Mutating a nanobody against a transglycosylase SLT domain-containing protein

A surface that mixes nonpolar patches with charged side chains asks two things of a binder: it must cover the hydrocarbon closely, and it must leave each charge with either water or a suitable partner. The site on this transglycosylase SLT domain-containing protein posed that problem, with alanines and a leucine lying along a helix among arginines and glutamates.

The target sequence was: MRLLAFLLLLLPGTVLAQPSPMALCRAAIASAEREYGLPAGLLAAIGRVESGRRDPVTGETGPYPWTMNAEGAGKYFPGKAEAVAEVRQLRAGGMRIIDVGCMQINLHHHPNAFSSIEEAFDPMANARYAARFLSELKAASGDWMTAAGHYHSHTPSRAEAYRAQVALRWPEEQRQAGSAPAWQPGWSNTPRPPAMGAPVTASLAGMSIRSAPPPTIIRSPGAMAEGERGRGLDAYRAMAIPLATGPSPSLLRGLPGVRG

The starting binder, a nanobody of 120 residues, was: EVQLVESGGGLVQAGGSLRLSCAASGFTFPIRLTTWYRQAPGKEREWVAAITDGGDTFYADSVKGRFTISRDNSKNTVYLQMNSLKPEDTAVYYCNVFTEDEYGGTEHYWGQGTQVTVSS

Here is the predicted structure of the unmutated complex.
């Protein structure tokens, strides 16, 4: 029964039938912001810091759902299936600290957030979890910008640097919040590429990642990881101030647990 | 060529004031954020204050009310006005400039630092 807007029928190449990966993140994030009563554009600004990349066709910058960061090495993938396969393989090889999706949810620090790796990459599930997490941080701190900093770290210098990066992007995301397409429930089941899409339901239920020390800032040696990587996530990681903690000089990938 | 020229450091007694400057030149991409960091001997580098290209300002709790970051666009210069200085403000102060190009590429540029010494 729904009549398409007359204007949409006049625009060739409408995204309503097959939205871009970035549009999936933006729609999911806008929906989650409304669902959790977040300030407009705040979660989107966090998403740009976490998984942002520039669309080479449109020139727009925005969060990207097929994004993974493994112990400071970030990658963007052309599709969900490729991203899921990489995370699955890294975990089978013993990698524990992996951030996934639009909002870069850390699977080690949030071991019960998702029931599968596929769900963790689902834009709506990912954004909804992030929105709940940010709401909890707001309740604890009483302030949205403090909560945004805590989304990344409770170490004061890291939280402050992070919230400045969020604040840099927030005004534009506020202006764009009204233009995000409405989330469509079928988008969680976005069709797989032909012939390769065996349904894989990897259970993450009870995926109890061994307790690891809190993450430390990874100081990149001046070069970003090569390949399909975007720039926003890696640049943020490189800018982060090293944790000013006690005498245990820990690297993210080489953290010597004090418990041996 | 890209240059960041920091200045304004020096020796000052507790309670005194200094104004640091970070003059930027030769950048071909928009400067999105300018940040002051500091590093005391034997300590990790510490975030101090930042100003966005839109003029929004942010401060570490340890300096709020005493430090003010500002920008003069006509001189392409960012300032850190430091009042009511304390011995614990003694550090090398670094200017960091964050740029974003038209392809979404980002870059950080660091100055060489300027020494601030606050005597008791």
């Amino acid at each position: 029964m729904r009549l398409l807007a007359f204007l949409l029928l006049l625009l060739p190449g409408t995204v309503l039938a097959q939205p871009s990966p970035m549009a999936l993140c933006r729609a999911a994030i806008a929906s989650a912001e409304r669902e959790y009563g977040l300030p407009a554009g705040l979660l989107a600004a966090i998403g740009r810091v976490e998984s942002g990349r520039r669309d080479p066709v449109t020139g727009e910058t925005g969060p990207y759902p097929w994004t993974m960061n493994a112990e400071g090495a970030g990658k963007y993938f052309p599709g969900k299936a490729e991203a899921v396969a990489e995370v699955r393989q890294l975990r089978a090889g013993g990698m524990r600290i992996i951030d996934v999706g639009c909002m870069q949810i850390n699977l080690h620090h949030h071991p019960n957030a998702f029931s599968s790796i596929e769900e963790a990459f689902d834009p709506m599930a990912n954004a909804r979890y992030a929105a709940r997490f940010l709401s909890e941080l707001k309740a604890a701190s009483g302030d949205w910008m403090t909560a945004a900093g805590h989304y990344h770290s409770h170490t004061p210098s890291r939280a402050e640097a992070y919230r400045a990066q969020v604040a840099l992007r927030w005004p534009e995301e506020q202006r764009q919040a009204g233009s995000a397409p409405a989330w469509q429930p079928g988008w969680s089941n976005t069709p797989r590429p032909p012939a390769m899409g065996a349904p894989v339901t990897a259970s993450l239920a009870g995926m109890s990642i061994r307790s690891a020390p809190p993450p430390t800032i990874i100081r990149s040696p001046g070069a970003m990881a090569e390949g399909e990587r975007g720039r926003g996530l890696d640049a943020y990681r490189a800018m982060a101030i090293p944790l000013a903690t006690g005498p245990s000089p820990s690297l993210l990938r080489g953290l010597p647990g004090v418990r041996g | 060529e890209v240059q960041l020229v920091e200045s304004g450091g020096g020796l000052v007694q507790a309670g005194g004031s200094l104004r640091l400057s970070c003059a930027a030149s030769g950048f071909t991409f928009p400067i999105r954020l300018t940040t002051w960091y500091r590093q005391a001997p034997g300590k990790e580098r510490e975030w101090v204050a930042a100003i966005t290209d839109g003029g929004d300002t942010f401060y570490a709790d340890s300096v709020k009310g005493r430090f003010t970051i500002s920008r003069d666009n006509s001189k392409n210069t960012v300032y850190l006005q430091m009042n009511s200085l304390k011995p614990e403000d003694t550090a090398v102060y670094y200017c960091n400039v964050f740029t974003e190009d038209e392809y979404g590429g980002t870059e950080h540029y660091w100055g060489q630092g300027t020494q601030v010494t606050v005597s008791s």

All structures and binding changes here were computed by a model, and none was measured. Residues are numbered sequentially along each chain, without an antibody numbering scheme. Each step mutated the working design, meaning the best binder so far, and was compared with it.

Step 1 made R32→K in CDR1, the first of the binder's three variable loops. The arginine had rested against target L168, near the like charge of target R48. The variant was predicted to underperform the working design and was dropped. It could not be placed reliably on the target. Since lysine kept the positive charge, arginine's reach or its broad guanidinium group may have mattered.

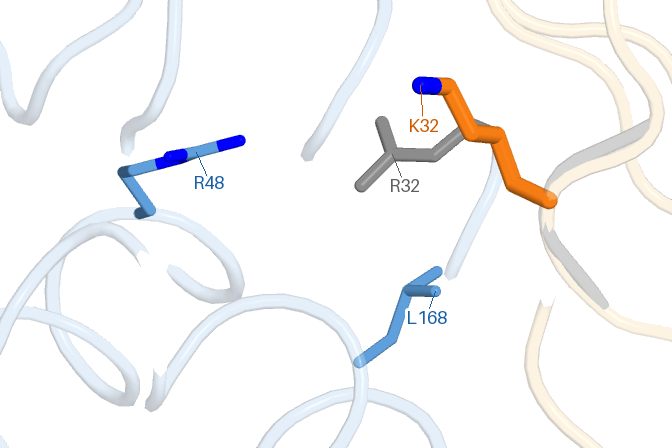
Binder R32→K is shown near target R48 and L168, with the old side chain gray, the new one orange and target residues blue. These views use one predicted model apiece and draw its polar contacts as dashes; a bond that most other predictions lack is treated as absent in the text.

Step 2 made F98→Y in CDR3, where the phenylalanine also lay against target L168. Relative to the working design, the modelled interaction became weaker, and phenylalanine stayed. No dependable binding geometry emerged, so it was only an inference that the added hydroxyl was too polar or too bulky for this spot.

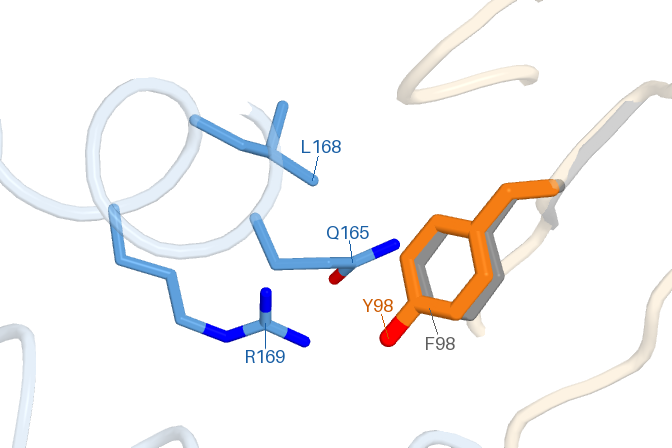
Binder F98→Y is shown with target Q165, L168 and R169.

Step 3 made Y103→N in CDR3, replacing a tyrosine that only grazed target R54. With this mutation, the binder was expected to grip the target about as well as before, and it was not adopted. The nanobody sat differently, with asparagine brushing target R53 and R54. The large ring had apparently contributed little.

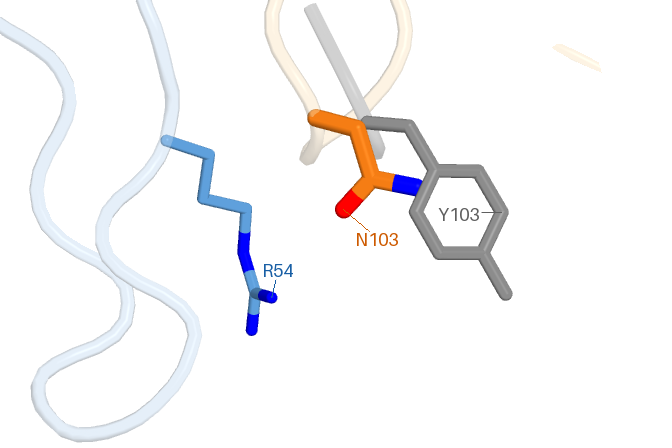
Binder Y103→N is shown beside target R54.

Step 4 made F58→M in CDR2, where the ring had leaned on target A167. With methionine present, the predicted hold on the target tightened greatly, and this became the working design. M58 reached both A164 and A167 of the target. As the nanobody shifted, its L33 met target A164 and its F98 met target Q165, while its D61 lost both a backbone hydrogen bond and a like-charge encounter with target E160. A flexible chain probably fitted the small alanines better than a rigid ring, letting neighboring residues settle onto the helix.

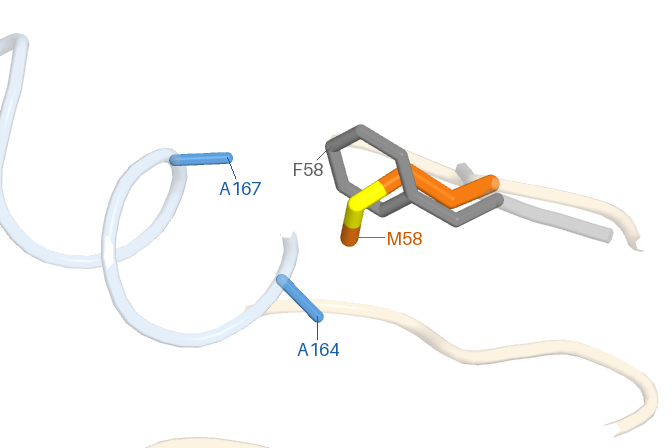
Binder F58→M is shown with target A164 and A167.

Step 5 combined G104→D/H108→I in CDR3. The glycine had skimmed target R54, and the histidine had lain against target M239. Computed engagement of the target waned sharply, and the pair was discarded. The aspartate only brushed target R53 and R54, the isoleucine scarcely reached target A235, and the shifted binder lost a salt bridge that its R32 had by then formed with target E172. These lost contacts may explain the decline, but neither mutation could be blamed alone.

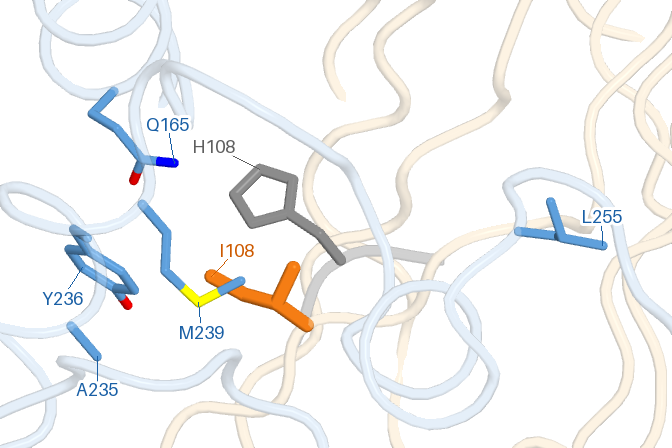
Binder H108→I is shown with target Q165, A235, Y236 and M239.

Step 6 paired H108→R/Y109→E in CDR3, replacing the histidine on target M239 and a tyrosine with no lasting target contact. On assessment, the binder was predicted to fall far short of the working design, which was retained. It adopted another orientation, with the arginine just reaching target Q165 and the glutamate finding no partner. Losing the M239 contact was again a plausible cost, although binder H108 was never mutated by itself.

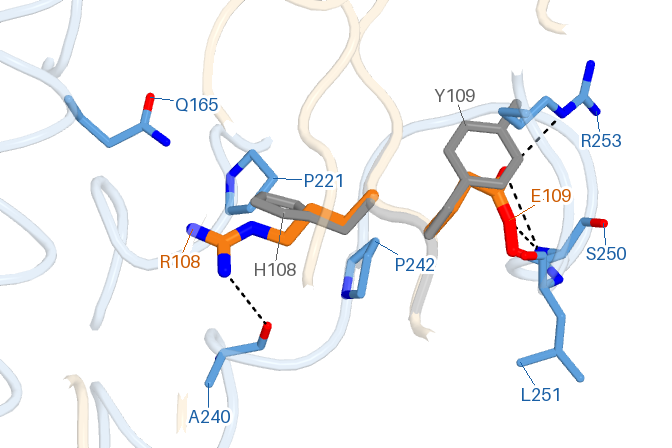
Binder H108→R/Y109→E is shown with target residues including Q165, A240, P242 and R253.

Step 7 made T106→V in CDR3, where threonine had lightly touched target R169. The mutation made the computed interaction weaker than the working design's and was set aside. The binder shifted, and valine settled against target A235. Valine has nearly the shape of threonine but lacks its hydroxyl, so a polar group may have been more useful near the target arginine than a new nonpolar contact elsewhere.

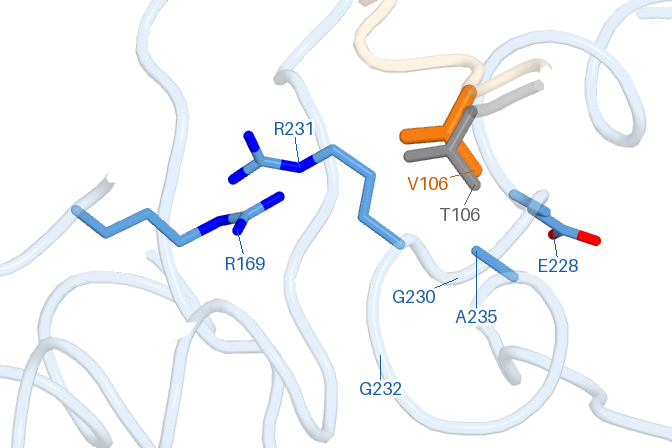
Binder T106→V is shown with target residues including R169, R231 and A235.

Step 8 made L33→Q in CDR1, changing the leucine that covered target A164. With glutamine, the binder was predicted to grip far worse, so leucine remained. No trustworthy placement was found. An amide pressed against an alanine methyl group would give up water without gaining a hydrogen bond, which was a likely penalty.

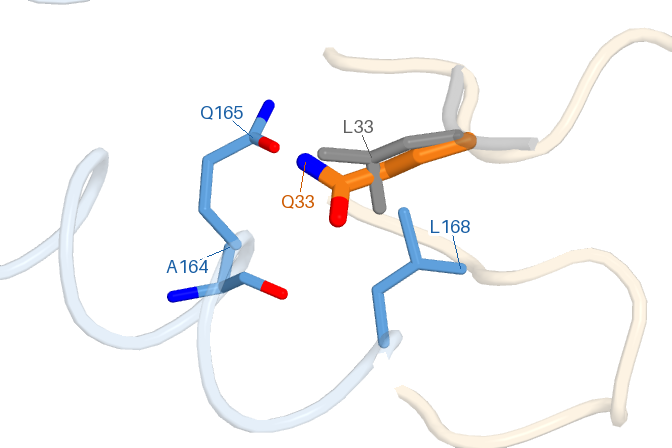
Binder L33→Q is shown with target A164, Q165 and L168.

Step 9 combined T52→Q/Y103→W. The CDR2 threonine had sat against target L168, while the CDR3 tyrosine had grazed target R54. With both mutations present, the modelled hold stayed about level, and neither was kept. Glutamine maintained the L168 contact and tryptophan lay against R54. Binder M58 traded target A167 for R163, and binder L33 left target A164, so gains and losses may have cancelled.

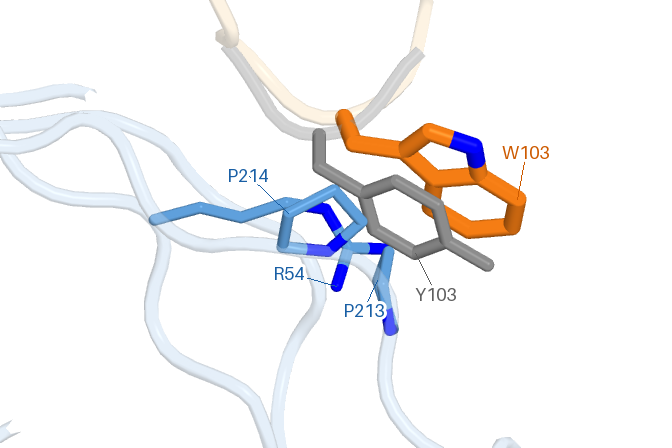
Binder Y103→W is shown with target R54, P213 and P214.

Step 10 made Y103→D, putting a negative charge where the tyrosine had skimmed target R54. Predicted engagement persisted essentially unchanged, and the working design stood. In a shifted complex, the aspartate lay against R54 and formed a salt bridge with it. An exposed ion pair often barely repays the cost of displacing water, which may be why this one brought no advantage.

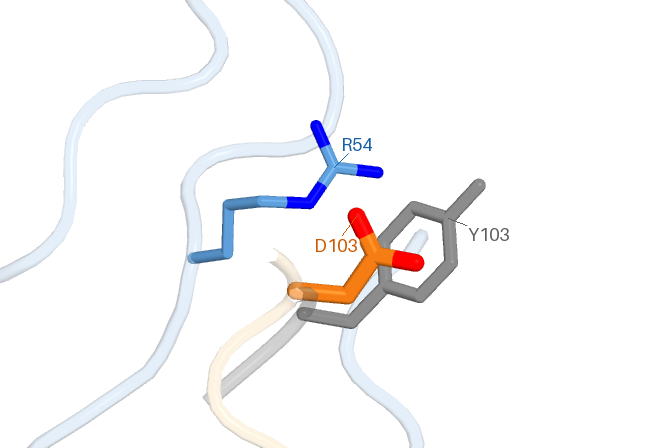
Binder Y103→D is shown beside target R54.

Step 11 tried Y103→W alone, enlarging the ring that lightly touched target R54. The variant was computed to perform like the working design and was not carried forward. Tryptophan made fuller contact with R54 as the binder shifted. With an amide, an acid and a larger ring all giving similar results, this side chain seemed to have little influence.

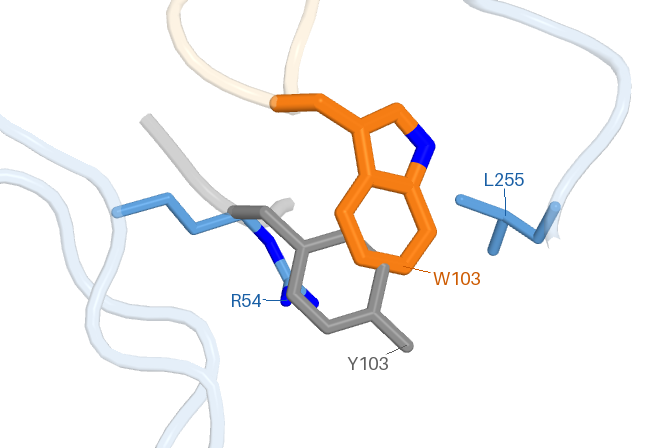
Binder Y103→W is shown with target R54 and L255.

Step 12 made R32→Q. In the working design, this arginine lay on target L168, near target R48, and formed a salt bridge with target E172. The mutation made the predicted interaction much weaker and was rejected. Glutamine preserved the L168 contact but lost the bridge, and binder D61 moved back toward the like charge of target E160. Together with the lysine result, this suggested that arginine's charge and shape were worth more than any repulsion from R48 cost.

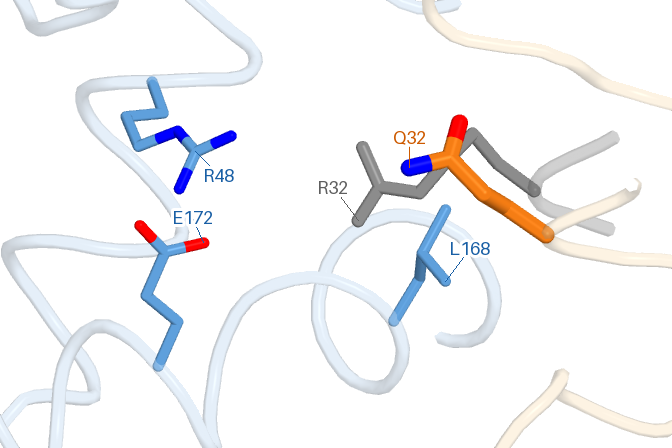
Binder R32→Q is shown with target R48, L168 and E172.

Step 13 made F98→H, replacing a ring that now rested on target Q165 and L168. With histidine, the binder was expected to grip far less well, and the mutation was dropped. The nanobody took a different position, in which histidine only brushed target Q165, L168 and R169. Like tyrosine, histidine brought polarity to a spot that appeared to prefer plain hydrocarbon.

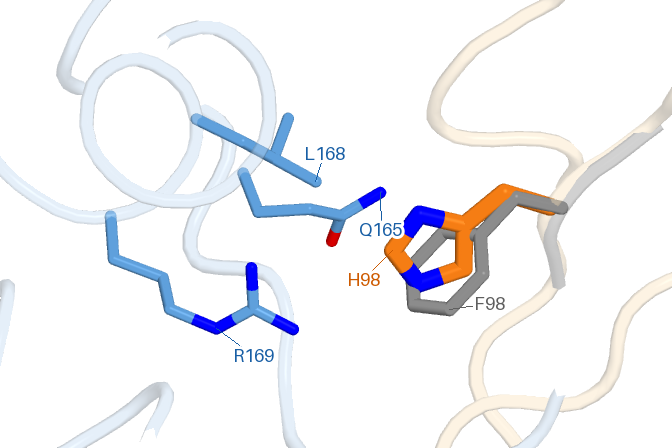
Binder F98→H is shown with target Q165, L168 and R169.

Step 14 combined F98→L/G105→L in CDR3. The phenylalanine had covered target Q165 and L168, whereas the glycine had no consistent partner. With both leucines present, the predicted hold tightened, and the variant became the working design. Binder L98 only grazed target Q165, L168 and R169, and binder L105 made no lasting contact, though a shift brought binder Y103 against target P56. These contacts did not readily explain the gain. The loop may have been reshaped, but neither mutation could be credited separately.

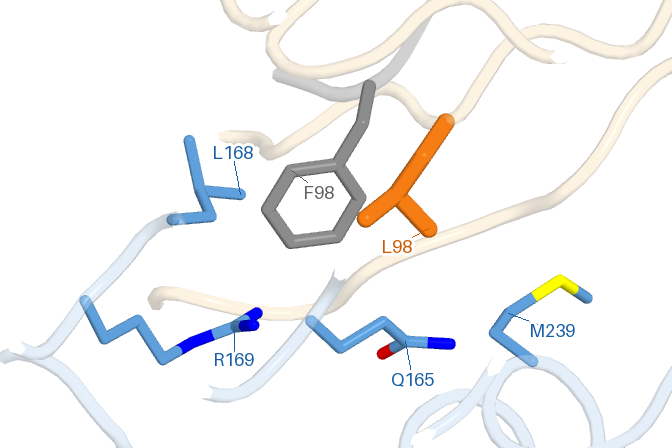
Binder F98→L is shown with target Q165, L168, R169 and M239.

Step 15 made A50→R in CDR2, where the small alanine just reached target A164. Modelled engagement fell steeply, and alanine was retained. The variant had no reliable bound arrangement. There was probably too little room for a long, charged side chain so close to the target helix.

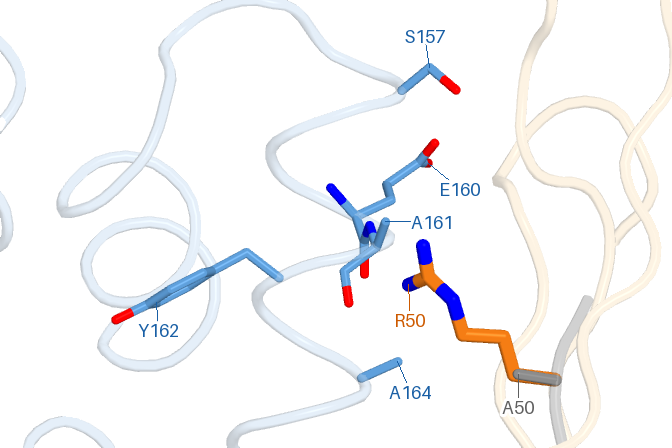
Binder A50→R is shown with target S157, E160, A161, Y162 and A164.

Step 16 made E102→G in CDR3, at a residue joined to target R54 by a backbone hydrogen bond. The binder was predicted to do worse than the working design, so glutamate stayed. Glycine kept the hydrogen bond, but the nanobody shifted and its Y103 left target P56. Glycine may have made the loop too mobile, or the missing negative charge may have mattered near the target's arginines.

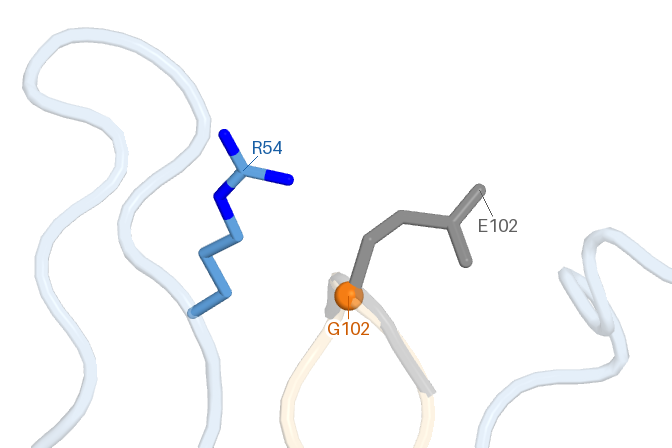
Binder E102→G is shown beside target R54.

Step 17 made E107→Q in CDR3, neutralizing a glutamate that lay against target R253 and formed a salt bridge with it. Relative to the working design, the computed interaction grew stronger, and the mutation was kept. Glutamine itself had no stable target contact, and binder Y103 lost target P56. In the shifted complex, however, binder E100 formed salt bridges with target R48 and R169, and binder T106 hydrogen-bonded to R169. Releasing the R253 pairing seemingly freed the loop to make better ones.

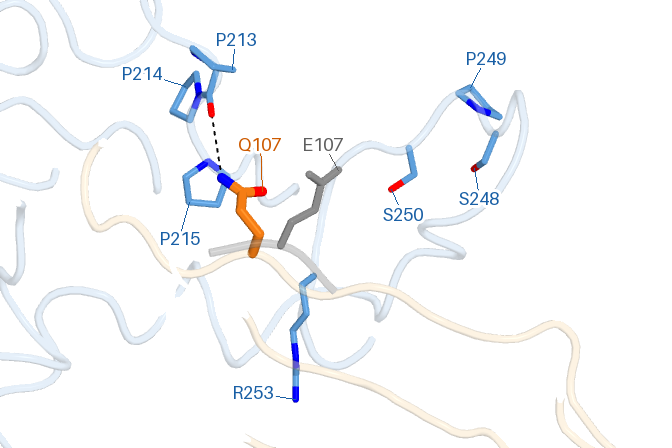
Binder E107→Q is shown with target residues including P214, P215, S250 and R253.

The best design overall carried F58→M/F98→L/G105→L/E107→Q and was predicted to bind far better than the starting nanobody, with a confidently modelled interface. Its sequence was: EVQLVESGGGLVQAGGSLRLSCAASGFTFPIRLTTWYRQAPGKEREWVAAITDGGDTMYADSVKGRFTISRDNSKNTVYLQMNSLKPEDTAVYYCNVLTEDEYGLTQHYWGQGTQVTVSS

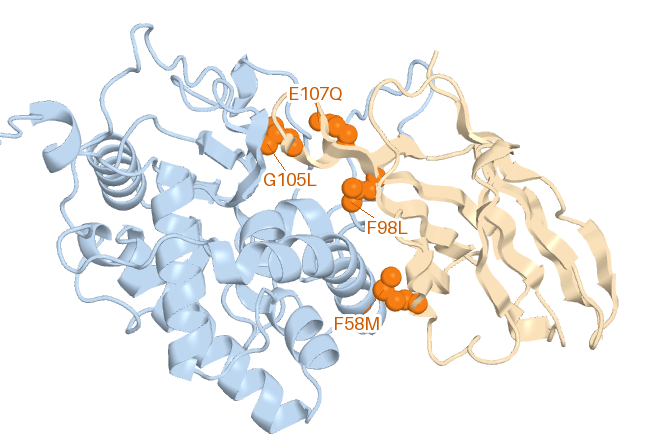
The whole final complex is shown with the target pale blue, the binder pale orange and the side chains that differ from the start as orange spheres.

The predictions favored a binder that fitted closely along the target helix. That meant flexible methionine at binder position 58 over target A164 and A167, nonpolar leucine at 33, a small residue at 50 and a hydrocarbon side chain at 98. Binder position 32 did best as arginine, which lay on target L168 and paired with target E172. Binder T52 also met L168, and framework W47 covered target S157, E160 and A161, although that tryptophan was never varied.

Around this core, the favored CDR3 offered acidic E100 to target R48 and R169, with polar T106 also meeting R169, while binder residues 101 to 103 held target R54 through backbone hydrogen bonds. Binder L105 ended up against target Y76, neutral glutamine was preferred at binder position 107, and position 103 tolerated varied side chains. The predictions disfavored polar groups at binder positions 33 and 98, a bulky charge at 50, glycine at 102, valine at 106 and the paired mutations that removed binder H108. They did not reward every added contact or salt bridge, whose value appeared to depend on how the rest of the binder settled around it.